Interviewer: A leucine sits in a target loop, just past a helix crowded with lysines and glutamates. It belongs to a bacterial dihydroneopterin aldolase, and the binder is a nanobody.

The target reads: MTMRGLSSGKGKDKISVSSLSLRMVIGIEEWERKDKQEILIDYEFECDCSKAGQTDDIKDAVDYKVVNKKVLELQKLTDIKTIERLACLITEVILEDQNILSTTVYVTKMGALRWSDSVTVQITRP

The starting nanobody reads: QVQLQESGGGLVQAGGSLRLSCAASGSISRLFWVGWYRQAPGKLRELVAAILQRGALIYADSVKGRFTISRDNAKNTVYLQMNSLKAEDTAVYYCNALYVTSDDSDDYWGQGTQVTVSS

Predicted complex (target, then binder):
């Protein structure tokens, strides 16, 4: 049905993953190109949980373990400079699952600002 | 299981071009990641270029604008077009494929092909 998955003023089913820690080379400074930094990832994605909720069958659910492992594998990249680029890549990885309708990703870089603990980029796709 | 075989390496003069191929024994369209790494003597293996399952492209800064990764899913083959080659591109180039399951990540590696760029 063309209106299936649209919600007018109502909540949508979501799965959230918190505090995924990556250790990766990221940034533009010379020391950042040499040493890994901890980057924290929080993300959520919209999916239709109704079928798995009815059948209690794992085959009817999004395999969030696979999604999470794919996101973790991005820490192997060494030429990413910005948390914006990393966040965009994470959204692309999450949306590879055909059953994921949308995602919101938070990428946090500790110690990026002199007077603040961290900086976070938030990206939603689509 | 995926088996990977590289070809197309060799000796080339600086400023020249080479095209590397990586033939896979199985479908590459379902792999999370397929791409190329390289290792020069005395250095760690480094990513050169990768293509994700839905087509996102990743390039090392040192090769952006000069190298192009592509794939042909019908032939189960990944290509690396290397233009404007420099002496620092000299390395063994490895094809790599990554398949992700809920329990583990399975890396597949080719045997490597030597690329030598002479002045």

How do they meet?

Designer: That leucine, Leu77, lies against the binder's Trp33 and Ile58. CDR3 runs along the target helix bearing Lys69, Lys70 and Glu73, while CDR2 reaches Arg85 and Glu96 on another helix. Numbering is sequential along each chain, with no antibody scheme. Every structure and outcome here is computed, and none is measured.

Interviewer: With the starting design as the reference, what does p.Leu98Trp + p.Asp103Asn do in CDR3?

Designer: The modelled interaction is about unchanged. Trp98 keeps leucine's contact with the target's Glu73 and adds Leu74, but Asn103 loses the backbone hydrogen bond to Lys69. The binder's Asp61 also gives up its salt bridge to Lys81, so gains and losses may cancel.

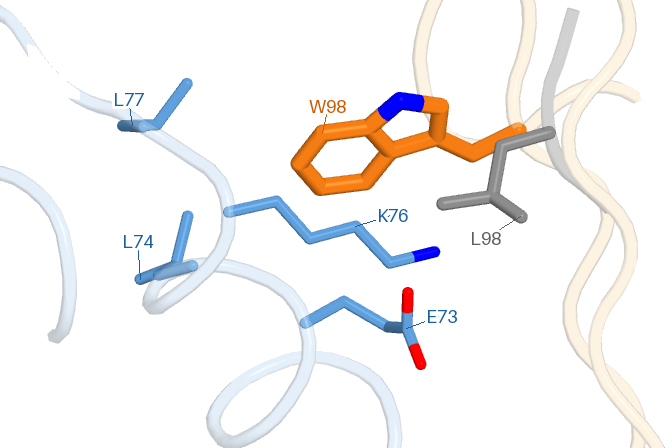
The p.Leu98Trp mutation near Glu73 and Leu74, with the old side chain gray, the new one orange and target residues blue. In every panel, a dashed line is a polar contact in that particular model; some don't hold up in repeat predictions, and the text doesn't count them.

Interviewer: And p.Phe32Leu + p.Leu57Glu + p.Leu98Val + p.Asp103Arg, across all three CDRs?

Designer: Predicted strength stays level, although the pose shifts. Position 32 moves from the target's Glu73, Val93 and Glu96 toward Val66 and Lys69, and Val98 trades Glu73 for Lys69. Arg103 hydrogen-bonds through the backbone to Lys65 instead of Lys69, while Glu57 lets go of Arg85.

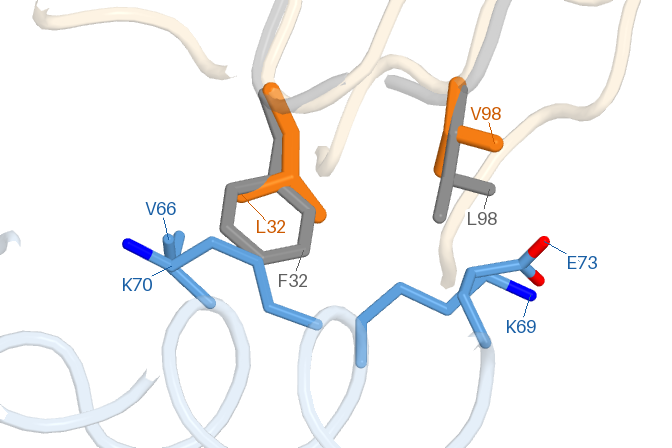
The p.Phe32Leu and p.Leu98Val mutations near Val66, Lys69, Lys70 and Glu73, with the old binder laid onto the new pose.

Interviewer: What about p.Leu57Thr + p.Ser102Glu?

Designer: It makes no real difference in the model. In CDR2, Thr57 loses the backbone hydrogen bond to the target's Arg85. In CDR3, Glu102 rests against Lys65 as serine does, but also brings its negative charge near Asp63.

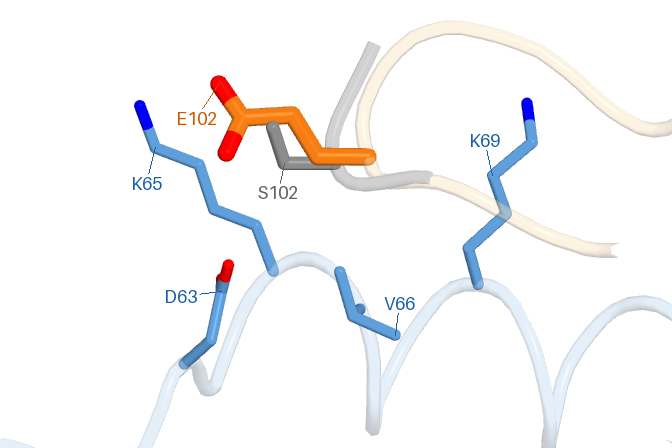
The p.Ser102Glu mutation beside the target's Asp63 and Lys65.

Interviewer: How does p.Leu52Tyr + p.Ser102Pro fare?

Designer: The modelled interaction gets much weaker, and the binder cannot be placed reliably. In the reference, CDR2's Leu52 only grazes the target's Val93 and Glu96, and Ser102 meets Lys65. Tyrosine may be too bulky, or proline may distort CDR3; this mutant cannot separate the two.

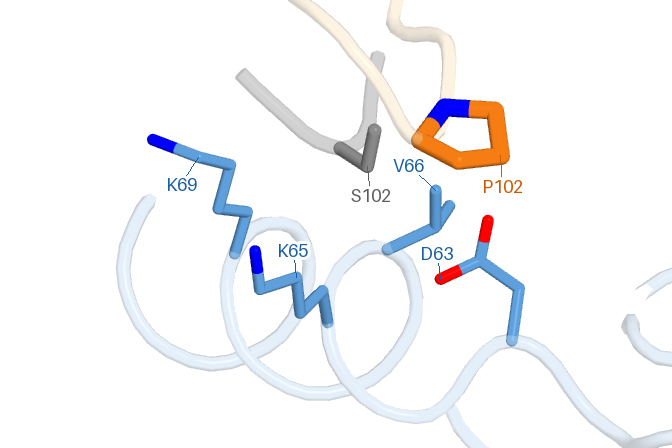
The p.Ser102Pro mutation near Asp63, Lys65, Val66 and Lys69, with the mutant laid onto the earlier pose.

Interviewer: Take p.Leu98Gly + p.Ser102Leu.

Designer: That weakens the predicted interaction. Leu102 extends from the target's Lys65 to Asp63 and Val66, and takes over the binder's backbone hydrogen bond to Lys69 from Asp103. Gly98, however, has no side chain to put against Glu73. Glycine might also loosen the base of CDR3, though neither mutation is isolated.

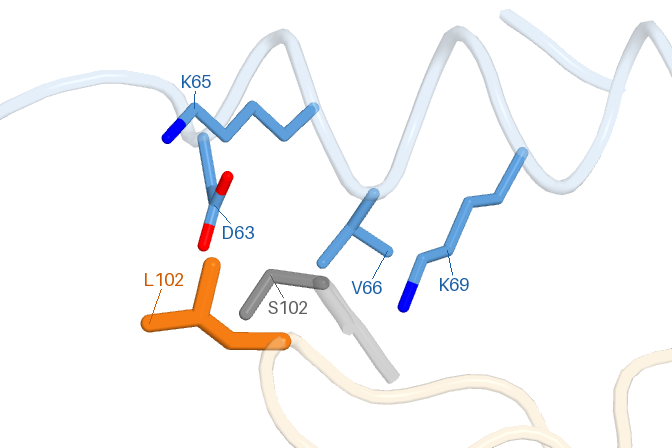
The p.Ser102Leu mutation among the target's Asp63, Lys65, Val66 and Lys69.

Interviewer: What comes of p.Gln53Glu + p.Ser105Ala?

Designer: The computed interaction holds steady. In CDR2, Glu53 turns a hydrogen bond with the target's Lys70 into a salt bridge and keeps its backbone bond to Glu96. In CDR3, Ala105 lacks the hydroxyl that bonds to Glu73. One change may pay for the other.

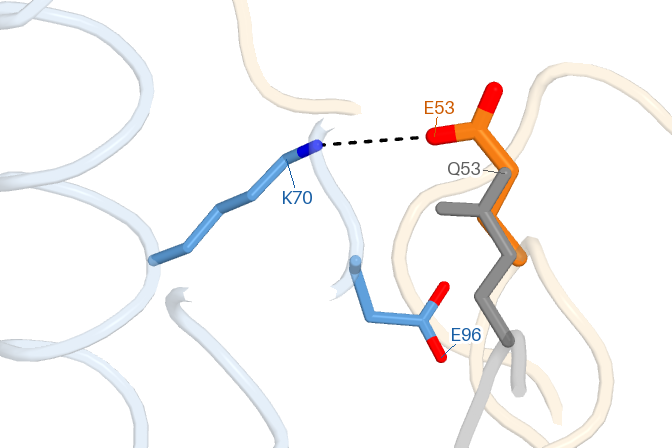
The p.Gln53Glu mutation with the target's Lys70 and Glu96.

Interviewer: And p.Arg54Phe + p.Ile58Val + p.Leu98Pro + p.Asp107Glu?

Designer: Neither stronger nor weaker, by the prediction. Phe54 exchanges arginine's hydrogen bond to the target's Leu95 backbone for a broad contact with Leu89, Glu92, Val93 and Glu96. Val58 draws back from Leu77 and Pro98 from Glu73, while Glu107 preserves the salt bridge to Lys76.

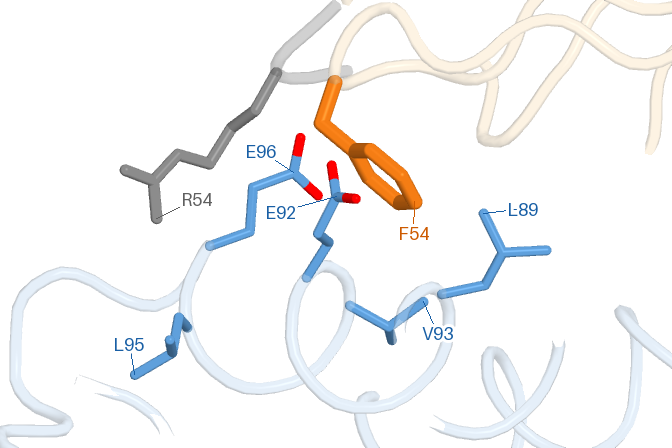
The p.Arg54Phe mutation beside the target's Leu89, Glu92, Val93, Leu95 and Glu96.

Interviewer: What does p.Trp33Phe do by itself in CDR1?

Designer: The modelled interaction gets much stronger, and this mutant becomes the reference. The smaller ring lies against the target's Lys76 instead of Leu77. The binder's Arg54 swaps its Leu95 hydrogen bond for a salt bridge with Glu92, and Asp61 settles against Asp79, though Asp107 loses its bridge to Lys76. Perhaps the binder seats better without tryptophan's bulk.

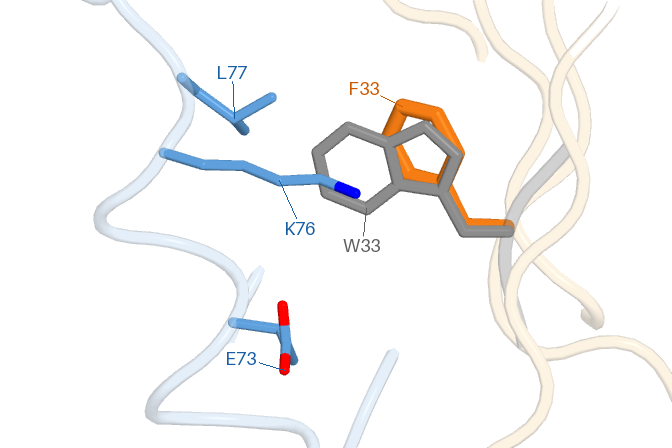
The p.Trp33Phe mutation near the target's Glu73, Lys76 and Leu77.

Interviewer: On that background, p.Leu57Glu + p.Leu98Val?

Designer: Stronger again in the model, so both are carried forward. Glu57 retains the backbone hydrogen bond to the target's Arg85, and Val98 leaves Glu73 and just brushes Lys76. Those contacts don't explain the gain. Both mutations also appear in the earlier mutant whose pose shifts without benefit, so context seems to matter.

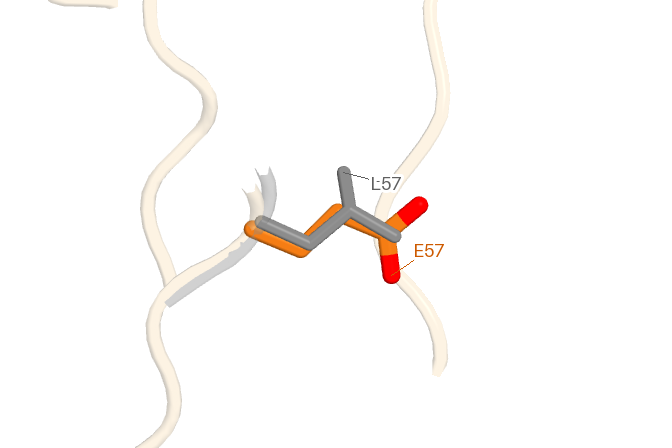
The p.Leu57Glu mutation, with no target residue close enough to be drawn.

Interviewer: What happens with p.Phe33Ser + p.Leu52Ile?

Designer: The predicted interaction weakens. Ser33 loses the ring's contact with the target's Lys76. Ile52 reaches Leu77, where leucine only skims Leu89, Val93 and Glu96, but the binder's Arg54 parts from Glu92. Serine may be too small for position 33, though isoleucine could share the blame.

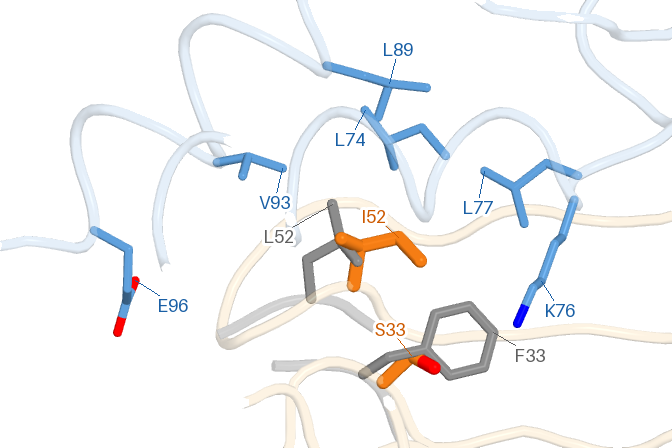
The p.Leu52Ile and p.Phe33Ser mutations near the target's Lys76, Leu77, Leu89 and Val93.

Interviewer: And p.Ala56Ser alone, in CDR2?

Designer: It comes out weaker in the model. Alanine hardly meets the target's Leu89 and Glu92, whereas serine hydrogen-bonds to Glu92 through both backbone and side chain. But the binder's Arg54 loses its salt bridge to that glutamate and returns to the Leu95 backbone. The two binder residues may compete for Glu92, so a new hydrogen bond need not be a net gain.

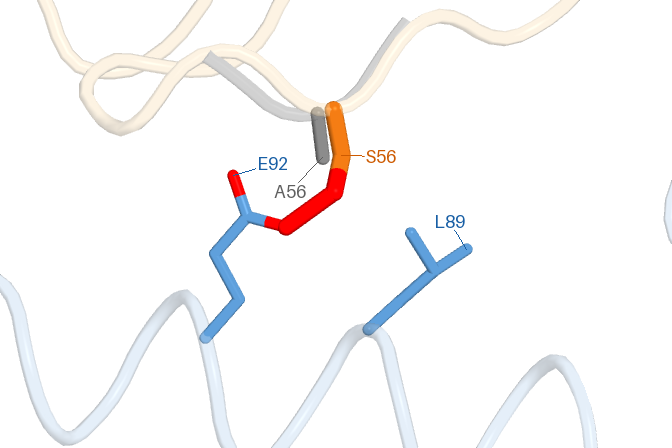
The p.Ala56Ser mutation beside the target's Leu89 and Glu92.

Interviewer: What about p.Leu52Trp?

Designer: The computed interaction is far weaker, with no trustworthy placement of the binder. Leucine's light contact with the target's Leu89, Val93 and Glu96 evidently doesn't mean there is room to spare. Together with the tyrosine mutant, this suggests that large rings crowd position 52.

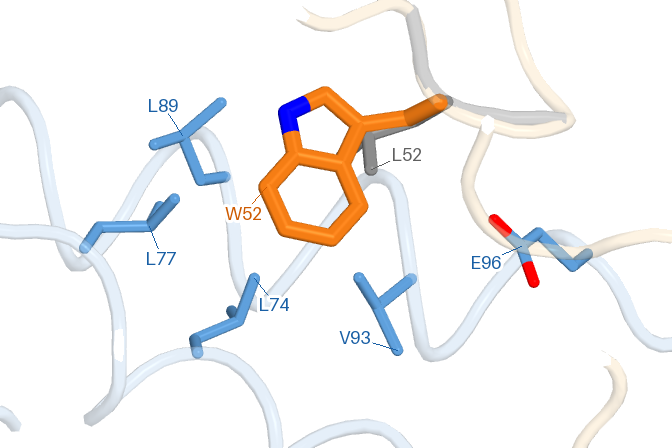
The p.Leu52Trp mutation near Leu74, Leu77, Leu89, Val93 and Glu96, with the mutant laid onto the earlier pose.

Interviewer: And p.Phe32Tyr, which adds a hydroxyl in CDR1?

Designer: Predicted binding gets weaker. Phenylalanine touches the target's Lys70, Glu73 and Val93; tyrosine keeps Lys70 but exchanges the others for Glu96. The polar tip probably suits the nonpolar Val93 poorly and displaces the ring.

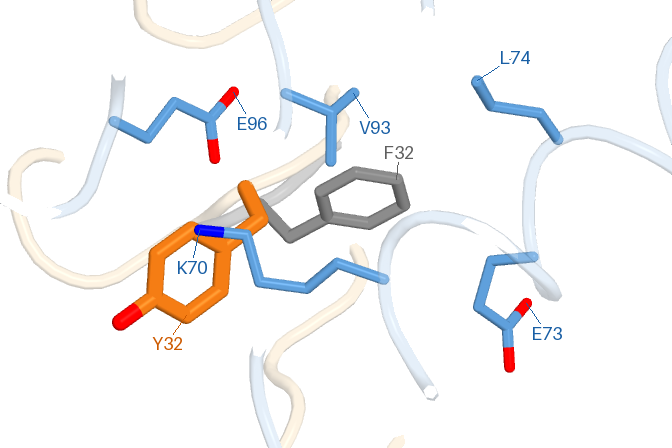
The p.Phe32Tyr mutation among the target's Lys70, Glu73, Val93 and Glu96.

Interviewer: How about p.Leu52Phe + p.Ile58Leu + p.Val100Ile + p.Ser105Ala?

Designer: The model gives a weaker interaction. Phe52 does find a place against the target's Leu74 and Leu89, but Leu58 loses Leu89 while keeping Leu77. In CDR3, Ile100 trades Val66 for Glu73, and Ala105 drops the hydrogen bond to Glu73. The loss cannot be assigned to any one mutation.

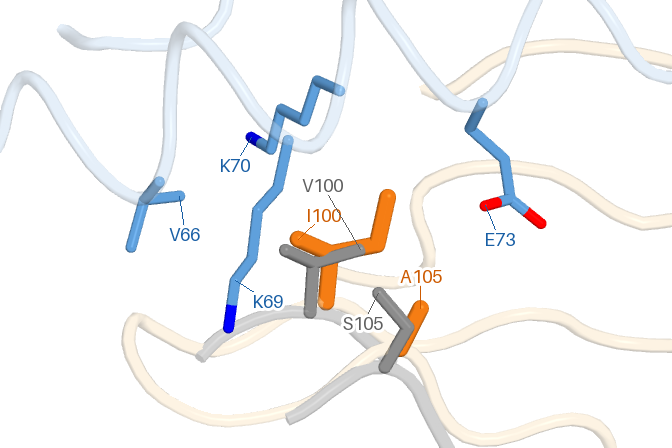
The p.Val100Ile and p.Ser105Ala mutations along the target's Val66, Lys69, Lys70 and Glu73.

Interviewer: What does p.Ile58Met + p.Val98Pro give?

Designer: A much weaker modelled interaction. Met58 leaves the target's Leu77 for Ile80, still touching Leu89. Pro98 meets Glu73, but the binder's Ser105 loses its hydrogen bond there and Asp107 comes close to the like charge. Proline at 98 is tolerated in an earlier combination, so methionine or the changed background may matter.

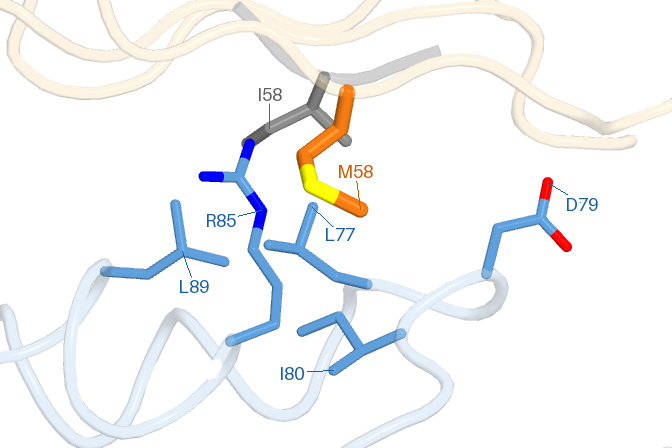
The p.Ile58Met mutation near the target's Leu77, Ile80 and Leu89.

Interviewer: And p.Asp104Glu in CDR3?

Designer: The predicted interaction stays where it is. Either acid only brushes the target's Lys69, and the extra length produces no salt bridge.

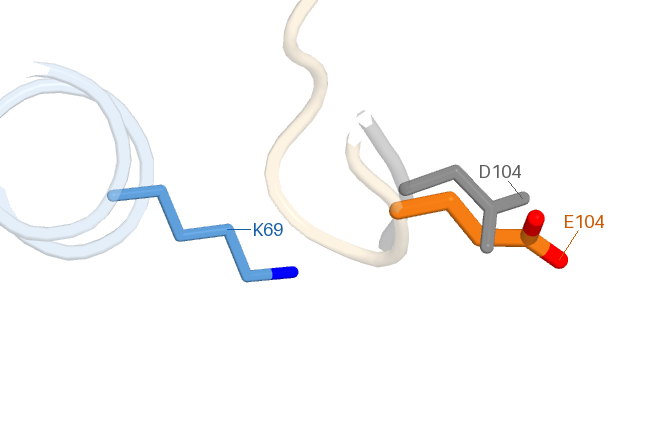
The p.Asp104Glu mutation near the target's Lys69.

Interviewer: What about p.Arg30Gly + p.Phe32Leu + p.Ala56Ser + p.Asp104Gly?

Designer: The modelled interaction gets stronger, making this the reference. Leu32 preserves the contacts with the target's Lys70, Glu73 and Val93. Position 30 stays clear of the target, and Gly104 gives up a faint touch on Lys69. Ser56 again bonds to Glu92 as Arg54's salt bridge goes. Meanwhile, the binder's Phe33 and framework Leu47 close around Leu77. Since p.Ala56Ser alone weakens the prediction, the gain presumably comes from its companions or the combination.

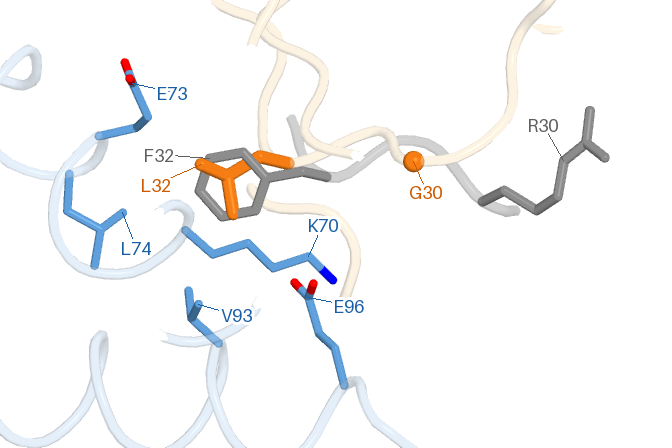
The p.Phe32Leu and p.Arg30Gly mutations, with the target's Lys70, Glu73 and Val93.

Interviewer: Which design is best overall?

Designer: This one, with a confidently modelled interface and a much stronger predicted interaction than the start. It carries p.Arg30Gly + p.Phe32Leu + p.Trp33Phe + p.Ala56Ser + p.Leu57Glu + p.Leu98Val + p.Asp104Gly.

Its sequence is: QVQLQESGGGLVQAGGSLRLSCAASGSISGLLFVGWYRQAPGKLRELVAAILQRGSEIYADSVKGRFTISRDNAKNTVYLQMNSLKAEDTAVYYCNAVYVTSDGSDDYWGQGTQVTVSS

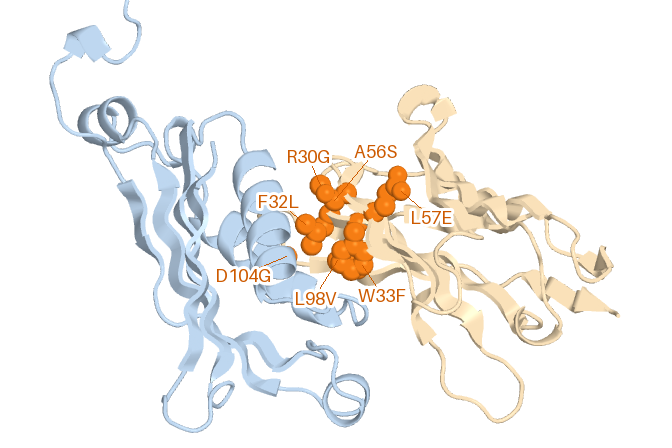
The whole final complex, with the target pale blue, the binder pale orange and side chains that differ from the start as orange spheres.

Interviewer: So what does this target want from a binder?

Designer: The predictions favor moderately sized nonpolar side chains at the center. The binder's Phe33, Leu47 and Ile58 surround the target's Leu77, and phenylalanine in place of tryptophan at 33 is the clearest single gain. They also favor leucine or phenylalanine at 32, facing Val93, and leucine at 52, beside Leu89, with valines at 98 and 100 along the Lys69 to Glu73 stretch.

Polar contacts complete the modelled interface. CDR2 hydrogen-bonds to the target's Arg85, Glu92 and Leu95, largely through backbone atoms. The binder's Ser105 bonds to Glu73, and its Asp61 and Asp107 pair with Lys81 and Lys76, although several such contacts come and go without harm.

The predictions disfavor large rings at 52, tyrosine at 32, and serine at 56 as a lone change. Serine at 33, glycine at 98, proline at 102 and methionine at 58 are also suspect, though each appears only alongside another mutation.